Side-chain changes in a minibinder against a Nitrospinota rhodanese-like protein

Target, a rhodanese-like domain-containing protein from Nitrospinota: MEHISADELHNRIATLSPEDLILDVRSPSEFNEGHIEGAQNTPHEEVTGEADSLKSHKTVYVHCKMGGRAKIAAEALQGAGLENIVCVSDGGMQRWIDMDWPVVK

Starting minibinder, 69 residues: QSEREEIRREVVSFMELFRLYRRRRGLEGEPPTREDYLILYDLLASYSDEERRIAIEILRREYGIPIRQ

A model of the two together, with the target as the first chain:
Amino acid sequence: MEHISADELHNRIATLSPEDLILDVRSPSEFNEGHIEGAQNTPHEEVTGEADSLKSHKTVYVHCKMGGRAKIAAEALQGAGLENIVCVSDGGMQRWIDMDWPVVK
Amino acid sequence: QSEREEIRREVVSFMELFRLYRRRRGLEGEPPTREDYLILYDLLASYSDEERRIAIEILRREYGIPIRQ
Repeated sequence: MEHISADELHNRIATLSPEDLILDVRSPSEFNEGHIEGAQNTPHEEVTGEADSLKSHKTVYVHCKMGGRAKIAAEALQGAGLENIVCVSDGGMQRWIDMDWPVVK
Repeated sequence: QSEREEIRREVVSFMELFRLYRRRRGLEGEPPTREDYLILYDLLASYSDEERRIAIEILRREYGIPIRQ
């Protein structure tokens, strides 16, 4: 499974295809306070229930606040048979906010 | 009462995934690593101050994981 930083995710954003998915595994409350435009929210404890639908995407970029929950969620999804995962394991929305990168509500 | 039980269910669900994560890395039965604490801090960041106190108590009492506030 590929691991990238929040900075690398940001560098890739302009070149992602419509078939790629940014998966935000934070709580709904955190998501509603600000998230990456177009991201889907599935809290980390619920991700294995979404494994089948997530297979339909080209690449699923799993991220959270600082990388911890993203690692747990990505590992659980891989154990459920997902192969198209990129784990944002170093940084996340905290880095996004610190860098003043675009967020939506 | 029911808020505490909801938080407990969330922590227990997380800990099941966390245990599997650690087992795949050969860490089962070992104390939490620095990396493991960073993962736990990421989870705790999802809670309000009151909810976080409850989650920390559960981690300490039921899993033997001391968390600094």

The site on the target consists of a loop from C64 to G67, the following helix from G68 to G79, and nearby H44 and E45. The binder's first helix lays F14, L17 and Y21 against target I72 and pairs R24 and R25 with target E75. Its second helix brings E35 and I39 to target K71, and sets D42 where the target's loop turns into helix.

Nothing here is measured in a lab: every structure and every outcome is a computed prediction. Each step is made on the current lead, the best design so far, and compared with it.

Step 1. The A45S change is predicted to help binding. This second-helix position rests against target K65 both before and after, while binder L17 picks up a contact with target H44. A small hydroxyl may suit the lysine's surroundings, but the serine shows no new hydrogen bond, so the cause is unclear. A45S is carried forward.

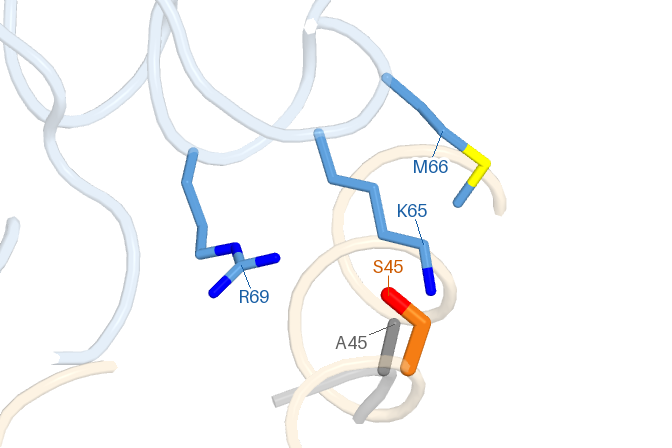
A45S beside target K65, M66 and R69, with the old side chain in gray, the new one in orange and target residues in blue. Only one of the repeated predictions is pictured each time, with dashes for its possible hydrogen bonds; the text follows the consensus of the predictions, so the two can differ.

Step 2. With D42M, the binder's modelled hold on the target loosens sharply. The aspartate hydrogen-bonds to the backbone of target M66, G67 and G68 and forms a salt bridge with R69. Backbone amides at the start of a helix make a natural site for a carboxylate, and methionine probably cannot satisfy them. The variant cannot be placed on the target reliably, and D42 stays.

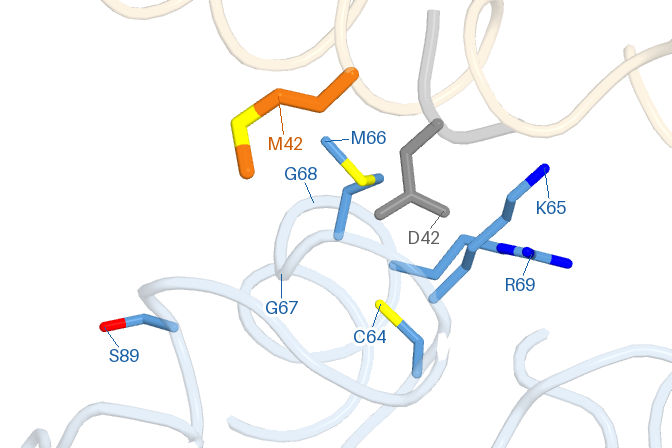
D42M with the target stretch from C64 to R69 and target S89.

Step 3. Y21E is computed to be strongly unfavorable for binding. The tyrosine, on the first helix, lies across target K71, I72 and E75. Glutamate still reaches I72 and E75 but loses K71, as does binder I39, and binder L17 trades target H44 for A76. Replacing a broad ring with a negative charge beside E75 plausibly costs both packing and charge balance. Y21 is retained.

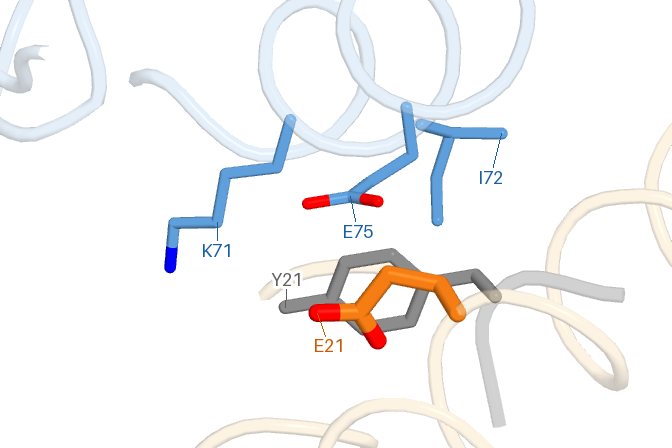
Y21E with target K71, I72 and E75.

Step 4. In silico, the F14L variant's affinity declines steeply relative to the current lead. The phenylalanine leans on target H44, whereas leucine finds no lasting partner. Binder L17 moves from target I72 to E45, binder R24 loses its salt bridge to E75, and binder D42 loses its bond to G67, although binder L43 gains R69 and I72. The ring seems to help seat the whole interface, and it stays.

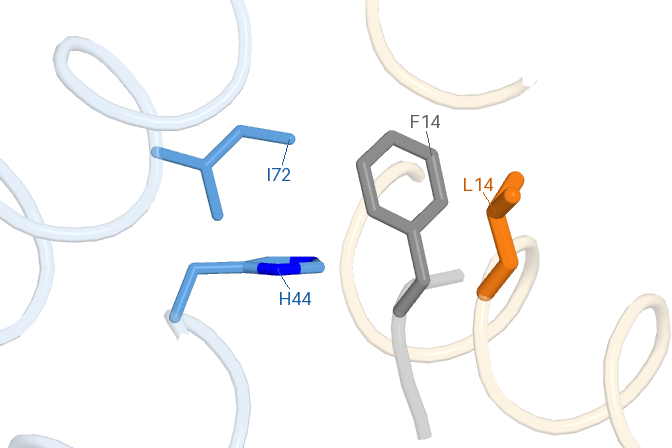
F14L with target H44 and I72.

Step 5. If R24Q is applied to the binder, binding is expected to stay flat. The arginine makes a salt bridge with target E75 and a hydrogen bond to its backbone, while glutamine only grazes that residue. These bonds apparently add little, perhaps because water competes for them. The current lead is unchanged.

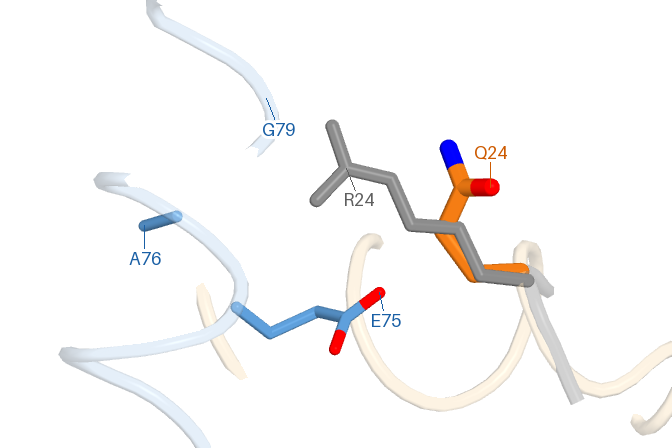
R24Q with target E75, A76 and G79.

Step 6. The I39T/D42Q change hurts predicted binding. Threonine gives up the isoleucine's contact with target I72 and hydrogen-bonds to K71. Glutamine bonds to target M66, S89 and K71, but lacks the aspartate's bonds to G67 and G68 and its salt bridge with R69. Binder E35 and S45 also let go of target K71 and K65, respectively. Losing the carboxylate is a plausible cause, though the two effects cannot be separated. Neither substitution is kept.

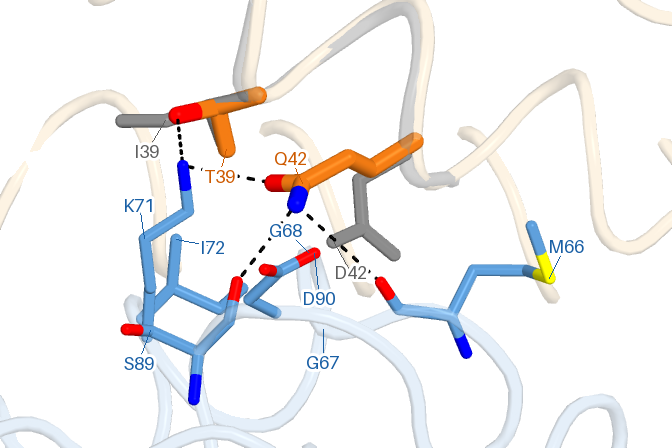
I39T/D42Q, with the old binder laid onto the new pose, near target M66, G67, G68, K71, I72 and S89.

Step 7. With L43F, the predicted hold on the target tightens. Leucine at this second-helix position only brushes target H44 and R69, and phenylalanine packs against both. The larger ring likely fills spare room, and its flat face is a good partner for histidine and arginine side chains. L43F joins A45S in the current lead.

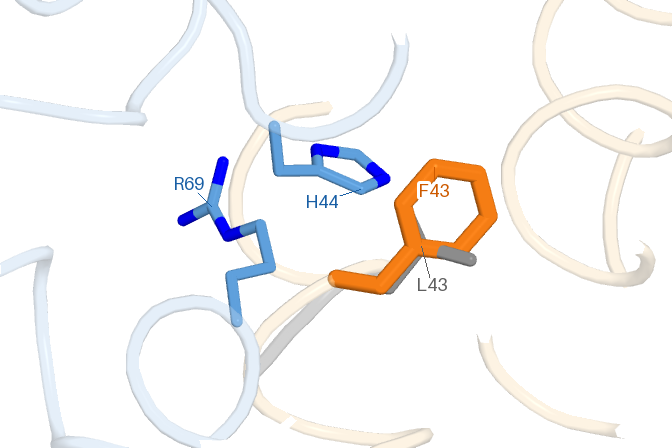
L43F with target H44 and R69.

Step 8. D42E comes out as strongly unfavorable in the prediction. Glutamate keeps the salt bridge with target R69 and bonds to the backbone from K65 through R69, and binder S45 gains a hydrogen bond to K65. The visible cost is that binder F43 comes off R69. The contacts hardly explain so large a drop, though the longer side chain may crowd a site that fits aspartate closely. D42 remains.

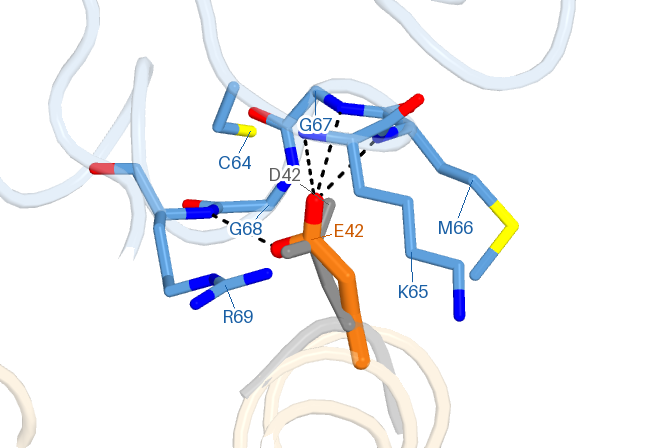
D42E with target residues C64 through R69.

Step 9. The S46A variant's computed affinity is on par with the current lead. Serine and alanine alike sit at the fringe of target S27, E30 and R69, so the hydroxyl appears to do little there. The substitution is not adopted.

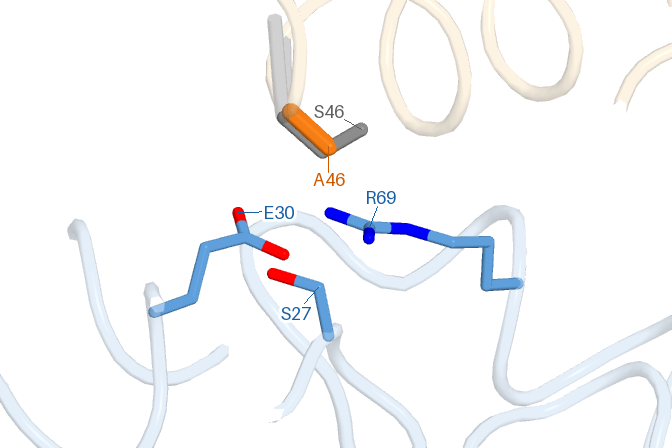
S46A with target S27, E30 and R69.

Step 10. If the binder carries R24H, predicted binding stays level. Histidine lies against target E75 as arginine does, with a hydrogen bond in place of the salt bridge. Together with R24Q, this suggests that the position does not need a positive charge. The current lead keeps R24.

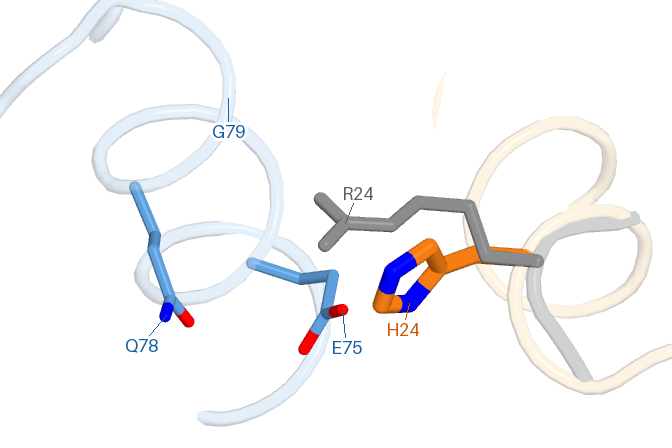
R24H with target E75, Q78 and G79.

Step 11. The S45K change is predicted to hurt binding badly. Lysine touches target K65 just as serine does, so no lost contact accounts for the result. A long, positive side chain next to K65, with target R69 close by, probably brings repulsion or crowding that alanine and serine avoid. S45 stays.

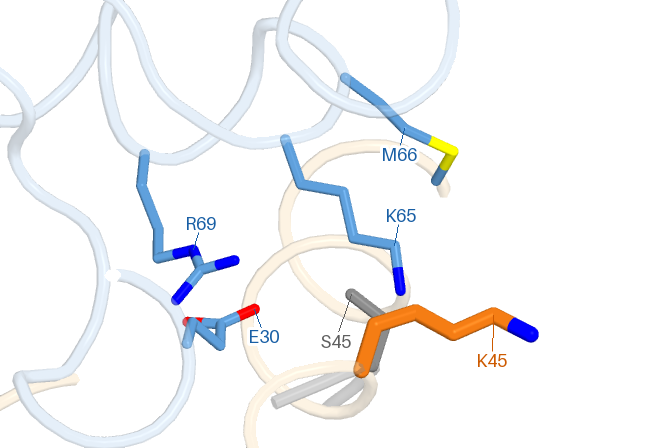
S45K with target E30, K65, M66 and R69.

Step 12. With R25V, the modelled hold is essentially unchanged. The salt bridge to target E75 gives way to simple packing, while binder L20 gains a contact with target A76 and binder R24 a hydrogen bond to Q78. Either these gains offset the loss or the bridge is worth little. R25V is not carried forward.

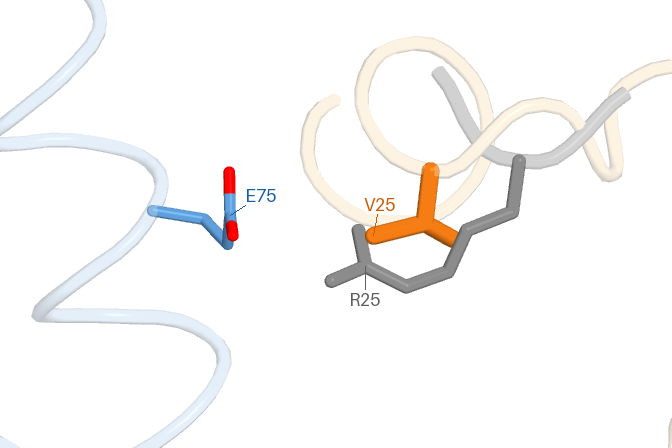
R25V with target E75.

Step 13. For predicted binding, L17Q is highly unfavorable. The leucine, on the first helix, sits against target H44 and I72. Glutamine keeps both, reaches E45 and adds a hydrogen bond to the H44 backbone. The likely penalty is burying a polar amide against the hydrophobic I72, a cost the extra contacts may not repay. L17 is retained.

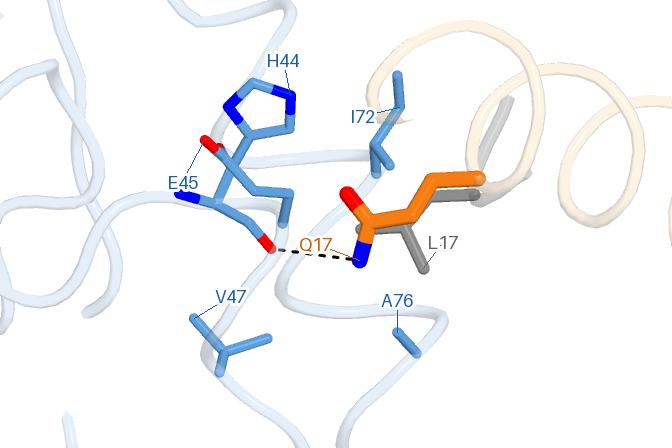
L17Q with target H44, E45, V47, I72 and A76.

Step 14. In silico, the L20F/E35D variant's affinity improves over the current lead. Binder L20 has no consistent contact, whereas phenylalanine extends from the first helix onto target E75 and A76. On the second helix, aspartate preserves the glutamate's salt bridge with target K71. The added packing and the shorter acid could each contribute, and neither is tested alone. Both enter the current lead.

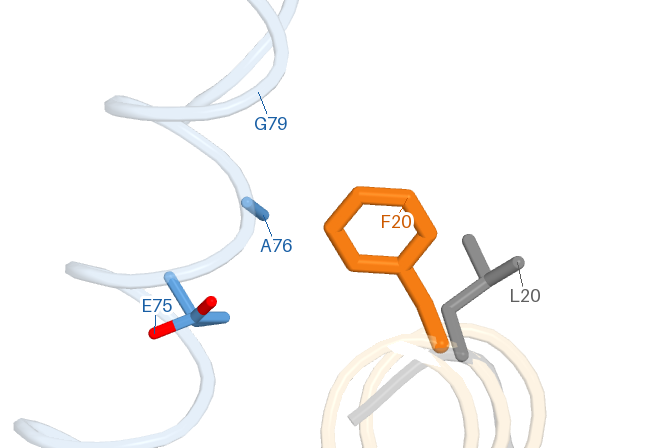
L20F with target E75, A76 and G79.

Step 15. If R25Q is applied, binding is predicted to hold steady. In this lead, binder R25 no longer has a stable partner on the target, and glutamine only skims target E75, so there seems little to lose or gain. R25 stays.

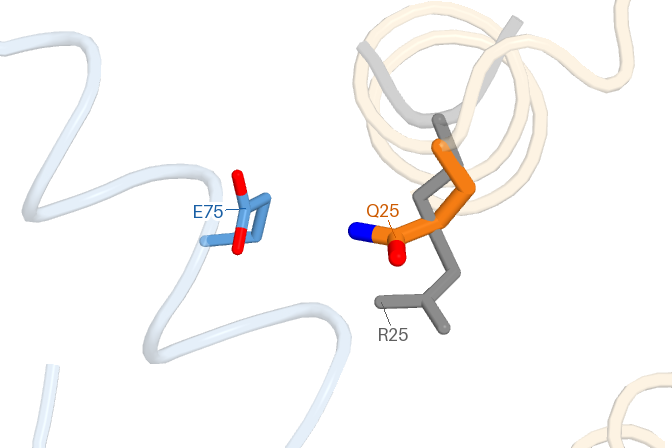
R25Q with target E75.

Step 16. The L40I change is neutral for modelled binding. Neither side chain at this second-helix position keeps contact with the target, and exchanging similar hydrophobic residues presumably leaves the binder's shape intact. The substitution is not kept.

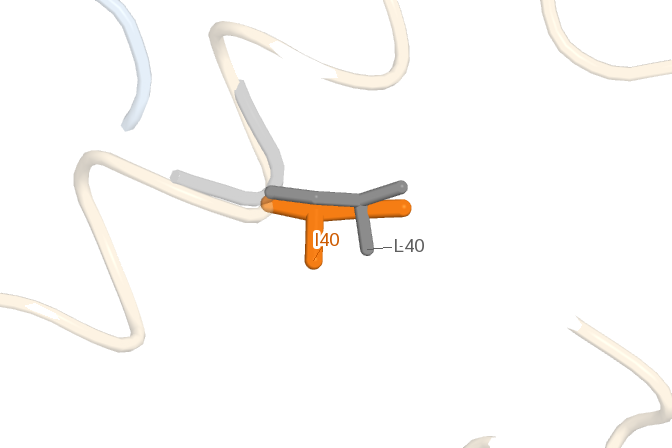
L40I, with no target residue close enough to be drawn.

The best design is the lead from step 14, carrying L20F/E35D/L43F/A45S. It is predicted to bind far better than the starting design, and its interface is modelled with confidence.

Final sequence: QSEREEIRREVVSFMELFRFYRRRRGLEGEPPTRDDYLILYDFLSSYSDEERRIAIEILRREYGIPIRQ

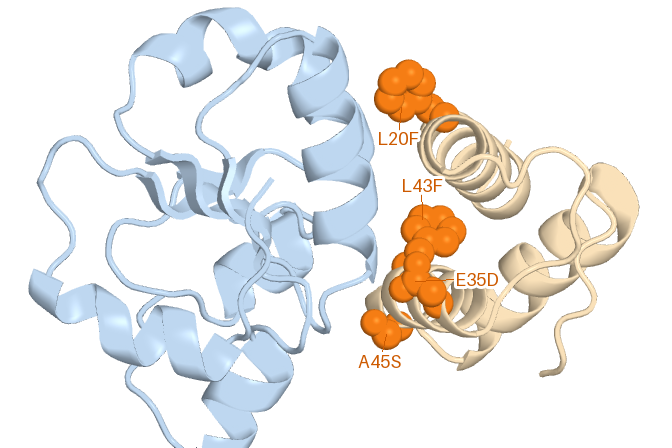
The whole final complex, with the target in pale blue, the binder in pale orange and the side chains that differ from the start as orange spheres.

The predictions favor a binder that anchors an aspartate, here D42, against the target backbone around M66 and G68, paired with target R69. Both charge and length appear to matter, since methionine and even glutamate fare far worse. Beside that anchor they favor hydrophobic cover over target I72 and H44, supplied by binder F14, L17, Y21, I39 and F43. Aromatic rings are preferred to leucine at 14 and 43, and tyrosine to glutamate at 21, while the case for isoleucine at 39 rests only on its contacts and a paired substitution.

Toward the edges, the predictions favor a small residue at binder position 45 next to target K65, with serine the best of those tried. They also favor the combination of binder F20 over target E75 and A76 with binder D35 opposite target K71. Binder positions 24, 25, 40 and 46 tolerate the substitutions tried and gain nothing from them. The changes to avoid, on these predictions, are replacing D42, removing the ring at 14, putting a polar side chain at 17, and placing like charges together, whether an acid at 21 beside target E75 or a lysine at 45 beside target K65.